Nanobody variants against a Sporosarcina MaoC-like domain protein

A leucine in a short loop of the target, a MaoC-like domain-containing protein from an unclassified Sporosarcina, lay at the centre of the site, touched by both CDR1 and CDR2 of the starting nanobody. All structures and binding changes described here were computed, and none was measured.

Target sequence: MIAFASRYDPQDIHMNEQKEKNGPFKGIIASGLLTLGIATKLGIELRSMTENFICGVGCDDVRFLQPVYPSDMLTAHIEVVECTPHSQKNDRGFVSFSYKVKNQRGKVVLTFRLTGLHERDQSLLHA

Starting nanobody: DVQLQASGGGSVQAGGSLRLSCVASQNISRFKVMGWYRQVPGSQRERVALINDYAILYAGSVEGRFTISRDNAKNSIYLQMNNLKPEDSAVYYCRAVSYYSYWGQGTQVTVSS

A model of the two together, with the target as the first chain:
Amino acid sequence: MIAFASRYDPQDIHMNEQKEKNGPFKGIIASGLLTLGIATKLGIELRSMTENFICGVGCDDVRFLQPVYPSDMLTAHIEVVECTPHSQKNDRGFVSFSYKVKNQRGKVVLTFRLTGLHERDQSLLHA
Amino acid sequence: DVQLQASGGGSVQAGGSLRLSCVASQNISRFKVMGWYRQVPGSQRERVALINDYAILYAGSVEGRFTISRDNAKNSIYLQMNNLKPEDSAVYYCRAVSYYSYWGQGTQVTVSS
Repeated sequence: MIAFASRYDPQDIHMNEQKEKNGPFKGIIASGLLTLGIATKLGIELRSMTENFICGVGCDDVRFLQPVYPSDMLTAHIEVVECTPHSQKNDRGFVSFSYKVKNQRGKVVLTFRLTGLHERDQSLLHA
Repeated sequence: DVQLQASGGGSVQAGGSLRLSCVASQNISRFKVMGWYRQVPGSQRERVALINDYAILYAGSVEGRFTISRDNAKNSIYLQMNNLKPEDSAVYYCRAVSYYSYWGQGTQVTVSS
């Protein structure tokens, strides 16, 4: 947590343990940017199995709903919410995923929408 | 080799519920991903739900109605299907993925209007 914050999000709430132990969160909390990075990692294997992933194209509607602490265990709950064909390439399309990230107590700590460019289902290409 | 036995299909009326089970012949903690797919005659298999240690993914068409779960002690995954619709009628297949991909035999789900 602190190493990431020192490079990418240098704020006392992420780095200064001594100051923040008496703060509103009673300790340091993870950078929201770190939590977002962790969340995308949690779903990589599942998303790549929907269709072959090519690249990420967008991340929308990001909401940080609860503090995330160093010992928290996070689980991603993902839903495919949109599939859109590529306007110029018929062998690929865009897939949008709605994420709800929960901690070990079942609290939603982060929500966002992730859009990626994917190969279209290869079996459909043979129909 | 890995074997997957799917069960729990049947006939129900629209609005009904079914629970599918898939039992693996090996410890399911070894798989990168497990999940459920479905197929109607003349169509391609479509993903319904996927699960691993860190994430669950659902198709948009089943949002809020289906729940995938895993029980490592029983080497099983489940699909709880609520508020079933006629368009959910299909053969449901379980899948487990490690280095190779393994498929179950399938179980028929039929939803009458």

Numbering runs sequentially along each chain and follows no antibody scheme. The central leucine, target Leu46, was surrounded by binder Val33, Leu50, Asn52, Ala55 and Leu57. Beside it, binder Tyr54, Ile56, Tyr58 and Gly60 formed backbone hydrogen bonds along the target strand carrying Ala76, Ile78 and Val80. Each variant was made from, and compared with, the best design so far, called the baseline. All replacements were in the binder.

1. Val33 to Ala with Ser101 to Glu left predicted binding about the same. In CDR1, valine had touched target Glu45, Leu46 and Met49, while alanine reached only Met49. Position 101 in CDR3 made no lasting contact with either side chain. Elsewhere, binder Arg47 gained a hydrogen bond to target Thr50 and a salt bridge with target Glu51, which may have offset the lost packing. The starting design remained the baseline.

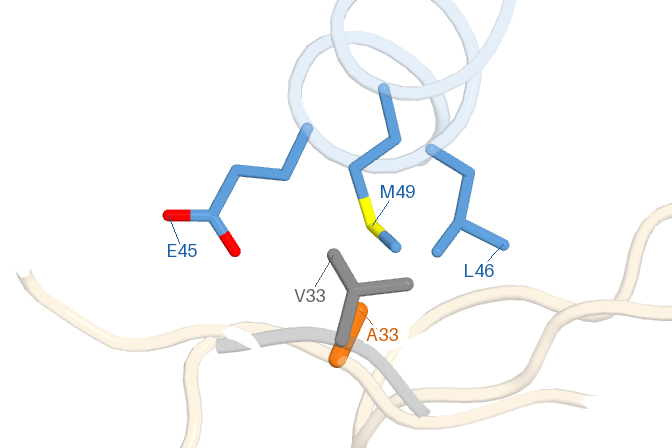
Val33 to Ala near target Glu45, Leu46 and Met49, with the old side chain gray, the new one orange and target residues blue. Throughout, dashed lines are the polar contacts of just the one model drawn; the text counts only contacts that most of the models share.

2. Val33 to His with Ala55 to Ile was predicted to bind far worse. Ala55 in CDR2 had fitted against target Leu46 and Ala76, and Val33 had also rested on Leu46. The variant could not be placed reliably, so its contacts were unknown. Both new side chains were larger, and either could have crowded the central leucine.

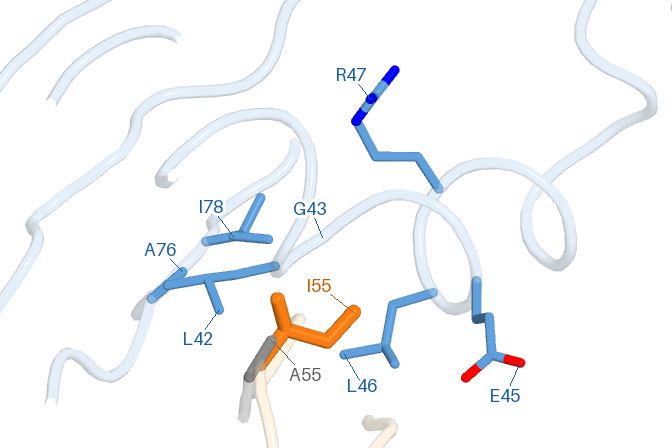
Ala55 to Ile, overlaid on the baseline pose near target Leu42, Leu46 and Ala76.

3. Ala55 to Val with Leu57 to Ser was computed to be strongly unfavorable. Leu57 in CDR2 had lain among target Leu46, Arg47, Thr50, Ile78 and Phe97, a largely hydrophobic patch that a small polar serine would cover poorly. No dependable complex emerged, and that likely loss could not be separated from the extra bulk at position 55.

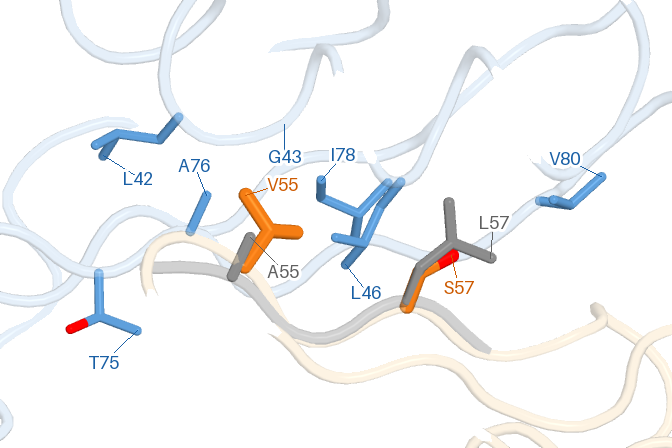
Leu57 to Ser and Ala55 to Val, laid onto the baseline pose beside target Leu46, Ala76 and Ile78.

4. Leu57 to Ile with Tyr58 to Lys was predicted to bind more weakly. Tyr58 had paired through its backbone with target Ile78 and Val80, which lysine could in principle also do. Isoleucine preserved the hydrophobic character of position 57 but branched closer to the backbone, possibly fitting less well between target Leu46 and Phe97. The pose was uncertain, leaving the cause open.

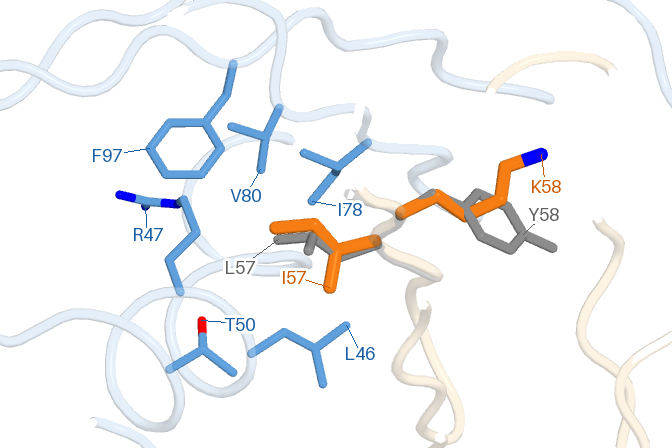
Leu57 to Ile and Tyr58 to Lys, with target Leu46, Ile78, Val80 and Phe97.

5. With Val33 to Tyr and Ala55 to Tyr, the nanobody was predicted to bind much more weakly. Aromatic rings replaced compact side chains that had sat directly against target Leu46, and no trustworthy arrangement was found. As in variant 2, lack of room was a plausible reason, at either position or both.

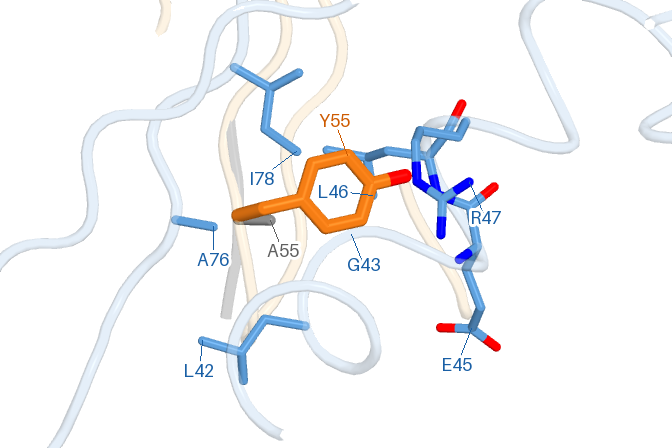
Ala55 to Tyr, superimposed on the baseline pose among target Leu42, Leu46, Ala76 and Ile78.

6. Lys32 to Met with Leu57 to Asp was computed to be highly unfavorable. Lys32 in CDR1 had leaned against target Glu45, and methionine removed the positive charge beside that acid. Aspartate would have brought a carboxylate up to target Ile78 and Phe97, where shedding its water would be costly. Both explanations were inferences, since the variant had no well-defined pose.

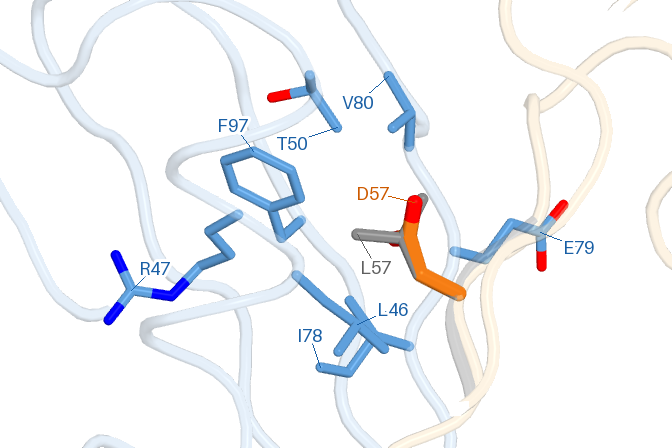
Leu57 to Asp, overlaid on the baseline pose near target Leu46, Ile78 and Phe97.

7. Lys32 to Ser with Tyr54 to Phe was predicted to bind far worse. Tyr54 in CDR2 had contacted target Leu42 and bonded through its backbone to target Ala76. Phenylalanine lacked only the hydroxyl, while serine gave up the length and charge of lysine beside target Glu45. Losing the lysine was the larger chemical change, but without a reliable structure neither replacement could be singled out.

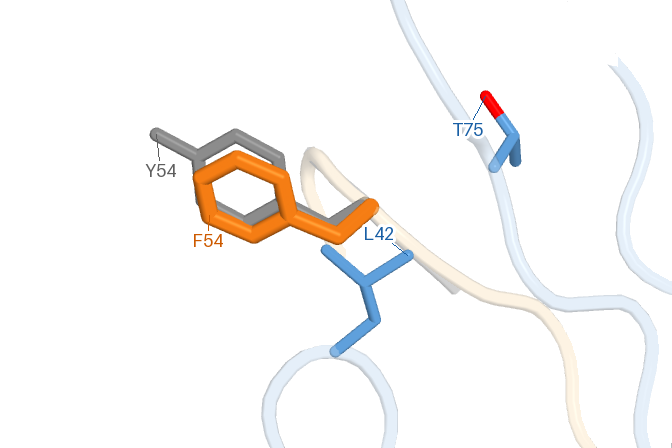
Tyr54 to Phe, laid onto the baseline pose beside target Leu42 and Thr75.

8. The pairing of Lys32 to Leu and Ile56 to Glu was computed to be very unfavorable. Ile56 in CDR2 had made backbone hydrogen bonds with target Ala76 and Ile78, and glutamate, being less inclined to form a strand, may have disturbed them. The new contacts could not be established. Every variant lacking Lys32 had fared badly, though always alongside another replacement.

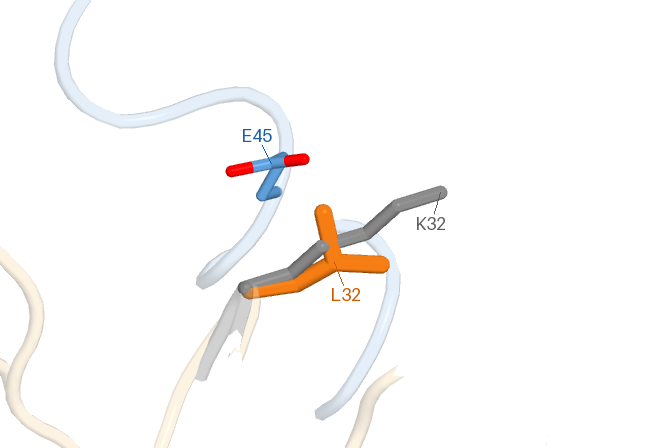
Lys32 to Leu, superimposed on the baseline pose next to target Glu45.

9. Val33 to Ala with Tyr54 to Ser was predicted to bind better. Ser54 kept the contact with target Leu42 and the backbone bond to target Ala76, and it added a hydrogen bond to the Leu42 backbone. A hydroxyl on a short side chain apparently suited this spot near the end of a target helix. Ala33 again touched only target Met49, and its presence in the neutral variant 1 suggested that serine was the likelier contributor. Both replacements entered the baseline.

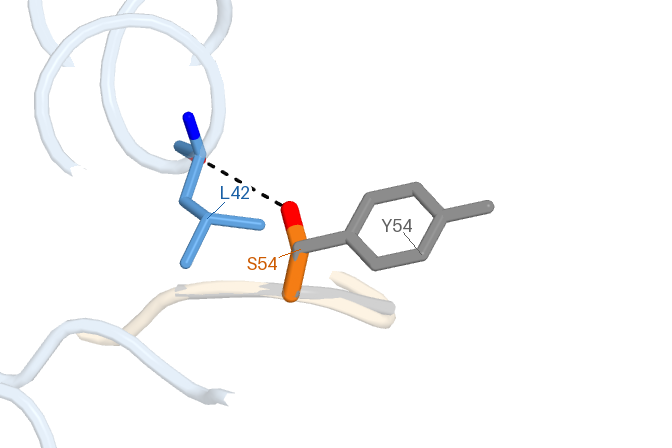
Tyr54 to Ser beside target Leu42.

10. Ser54 to Thr with Ala55 to Gly was predicted to bind worse. Threonine reproduced the contacts of serine, including the bond to the target Leu42 backbone, whereas glycine only grazed target Leu46 and Ala76. Losing the alanine methyl group probably cost packing and loosened the backbone, although an effect of threonine was not excluded.

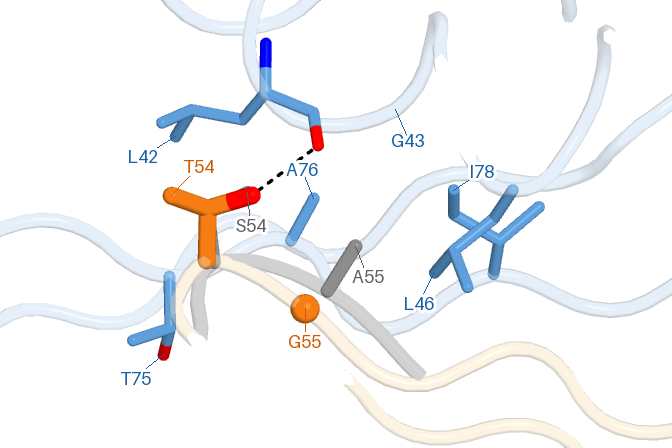
Ser54 to Thr and Ala55 to Gly, with target Leu42, Leu46 and Ala76.

11. Leu50 to Phe together with Ala55 to Ile was predicted to bind far more weakly. In the baseline, Leu50 of CDR2 had rested on target Leu46 and Met49, and Ala55 on target Leu46 and Ala76. Adding bulk around the central leucine once more gave no credible pose, consistent with a close fit there.

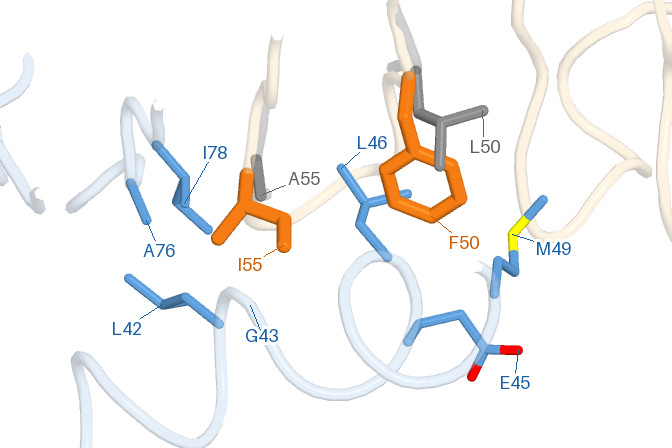
Ala55 to Ile and Leu50 to Phe, overlaid on the baseline pose near target Leu46, Met49 and Ala76.

12. Ala33 to Ile with Ile56 to Val made no appreciable difference to predicted binding. Ile33 regained contact with target Glu45 and Leu46 while keeping Met49. Val56, another strand-favoring residue, preserved the backbone pairing and also touched target His77. The extra contacts brought no evident benefit, and the baseline stayed as it was.

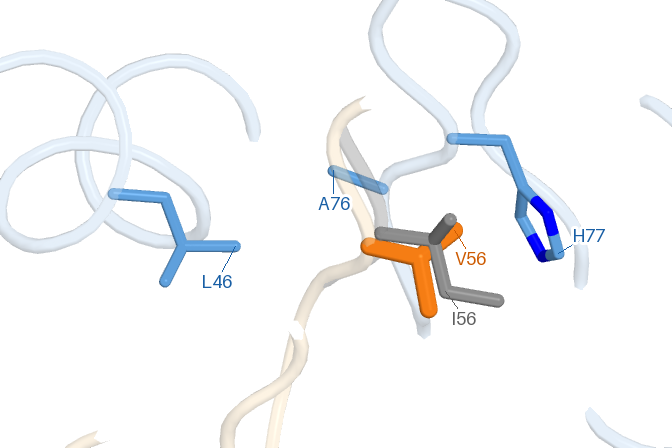
Ile56 to Val near target Leu46, Ala76 and His77.

13. Leu50 to Glu with Tyr99 to Lys was predicted to bind more tightly. Where leucine had touched target Leu46 and Met49, Glu50 lay against target Leu46 and Arg47, hydrogen bonding to the backbone of target Arg47 and Ser48 and to the Ser48 side chain. These last residues began a helical turn, where free backbone amides commonly welcome a carboxylate. The pose shifted: binder Ala33 moved from target Met49 to Leu46, binder Arg47 moved from target Thr50 to Ser48, Leu57 gained target Ser48, and Ala55 lost target Ala76. Position 99 in CDR3 had no persistent contact before or after, so Glu50 was the more plausible cause, though it was not tested alone. This variant became the baseline.

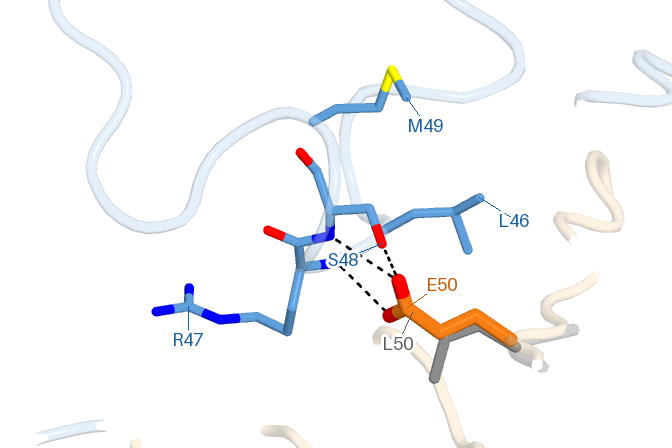
Leu50 to Glu with target Leu46, Arg47, Ser48 and Met49.

14. Ile51 to Trp with Leu57 to Val was computed to be strongly unfavorable. Ile51 in CDR2 had only brushed target Leu46, while Leu57 had spanned target Leu46, Ser48, Ile78, Val80 and Phe97. Valine may have been too short for that patch, or tryptophan may have distorted CDR2. The modelled complex was too uncertain to tell.

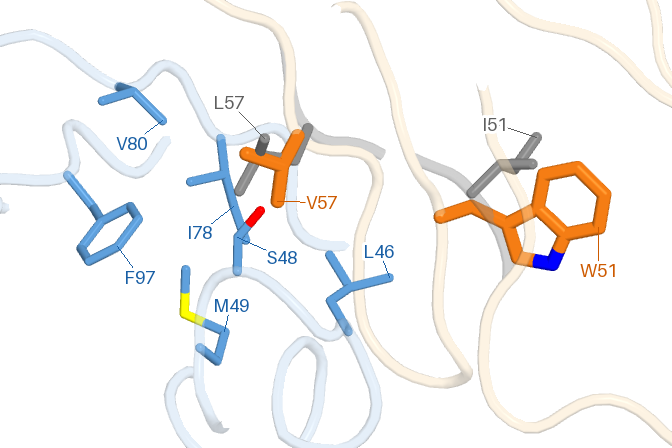
Leu57 to Val and Ile51 to Trp, laid onto the baseline pose near target Leu46, Ile78 and Phe97.

15. A variant carrying Ala55 to Pro and Ile56 to Val was predicted to bind much worse. Ala55 had touched target Leu46, and Ile56 had paired with target Ala76 and Ile78, but the new residues could not be located with confidence. Since Val56 had been tolerated in variant 12, suspicion fell on proline, whose ring could have bent the backbone away from the target strand.

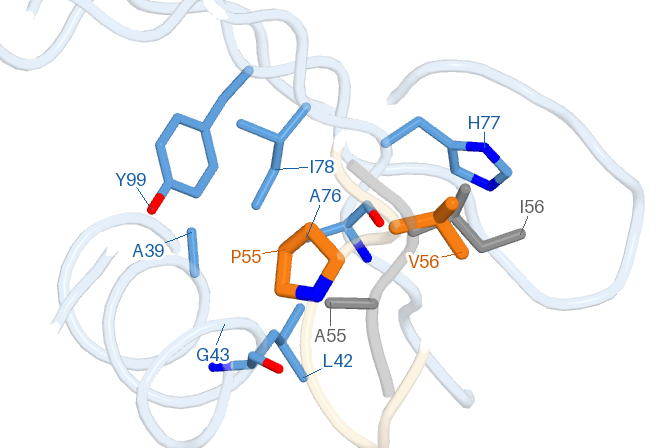
Ala55 to Pro and Ile56 to Val, superimposed on the baseline pose beside target Leu42, Ala76, His77 and Ile78.

16. Tyr58 to Ile with Val97 to Ala was computed to be favorable. Ile58, a side chain well suited to strands, retained the backbone bonds to target Ile78 and Val80 and added packing against target Glu79. In CDR3, Ala97 touched target Arg47 as valine had, and binder Arg95 no longer held its positive charge close to that arginine's. Binder framework residues Glu46 and Arg47 also gained contact with target His126 and Leu124, respectively. Better packing, reduced repulsion or both could have been responsible, and the two replacements were kept together.

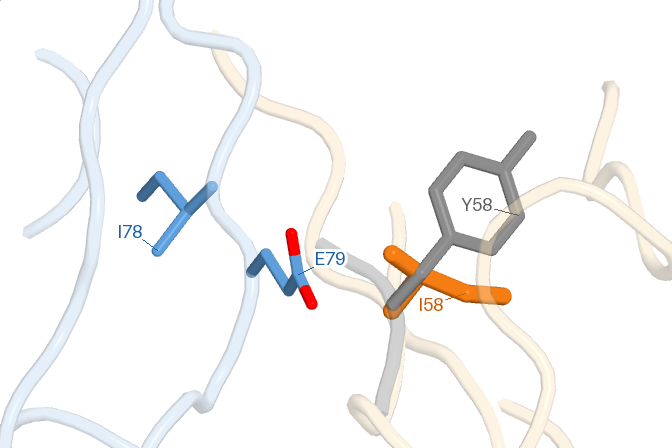
Tyr58 to Ile beside target Ile78 and Glu79.

Variant 16 was the best design overall and was predicted to bind far better than the start, with a confidently modelled interface. It carried Val33 to Ala, Leu50 to Glu, Tyr54 to Ser, Tyr58 to Ile, Val97 to Ala and Tyr99 to Lys.

Final sequence: DVQLQASGGGSVQAGGSLRLSCVASQNISRFKAMGWYRQVPGSQRERVAEINDSAILIAGSVEGRFTISRDNAKNSIYLQMNNLKPEDSAVYYCRAASKYSYWGQGTQVTVSS

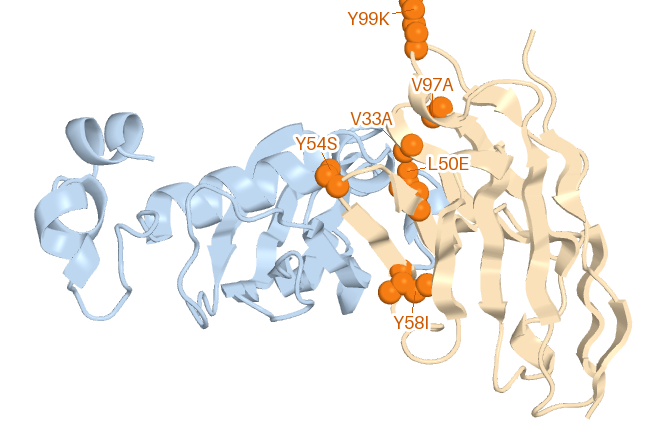
The final complex, with the target pale blue, the binder pale orange and side chains that differ from the start as orange spheres.

The predictions favored a binder that paired its CDR2 backbone with the target strand from Ala76 to Val80 while fitting closely around target Leu46. Strand-forming side chains suited the pairing, with isoleucine or valine at binder position 56 and isoleucine at 58. The hydrophobic fit was best with alanine at 55 and with leucine at 57 reaching target Ile78 and Phe97. Polar groups were favored where they met target backbone, namely serine at 54 for Leu42 and glutamate at 50 for Arg47 and Ser48. At the rim, the best design kept Lys32 beside target Glu45 and a small residue at 97, while binder Arg47 and Arg95 formed salt bridges with target Glu51. Position 33 accepted alanine, valine or isoleucine.

The predictions disfavored designs with a larger residue, glycine or proline at 55, with a shorter, polar or differently branched residue at 57, with rings at 33, 50 or 51, or without Lys32. Because replacements always came in pairs, these preferences were inferences, best supported at positions 55 and 57, where the pattern recurred with different partners.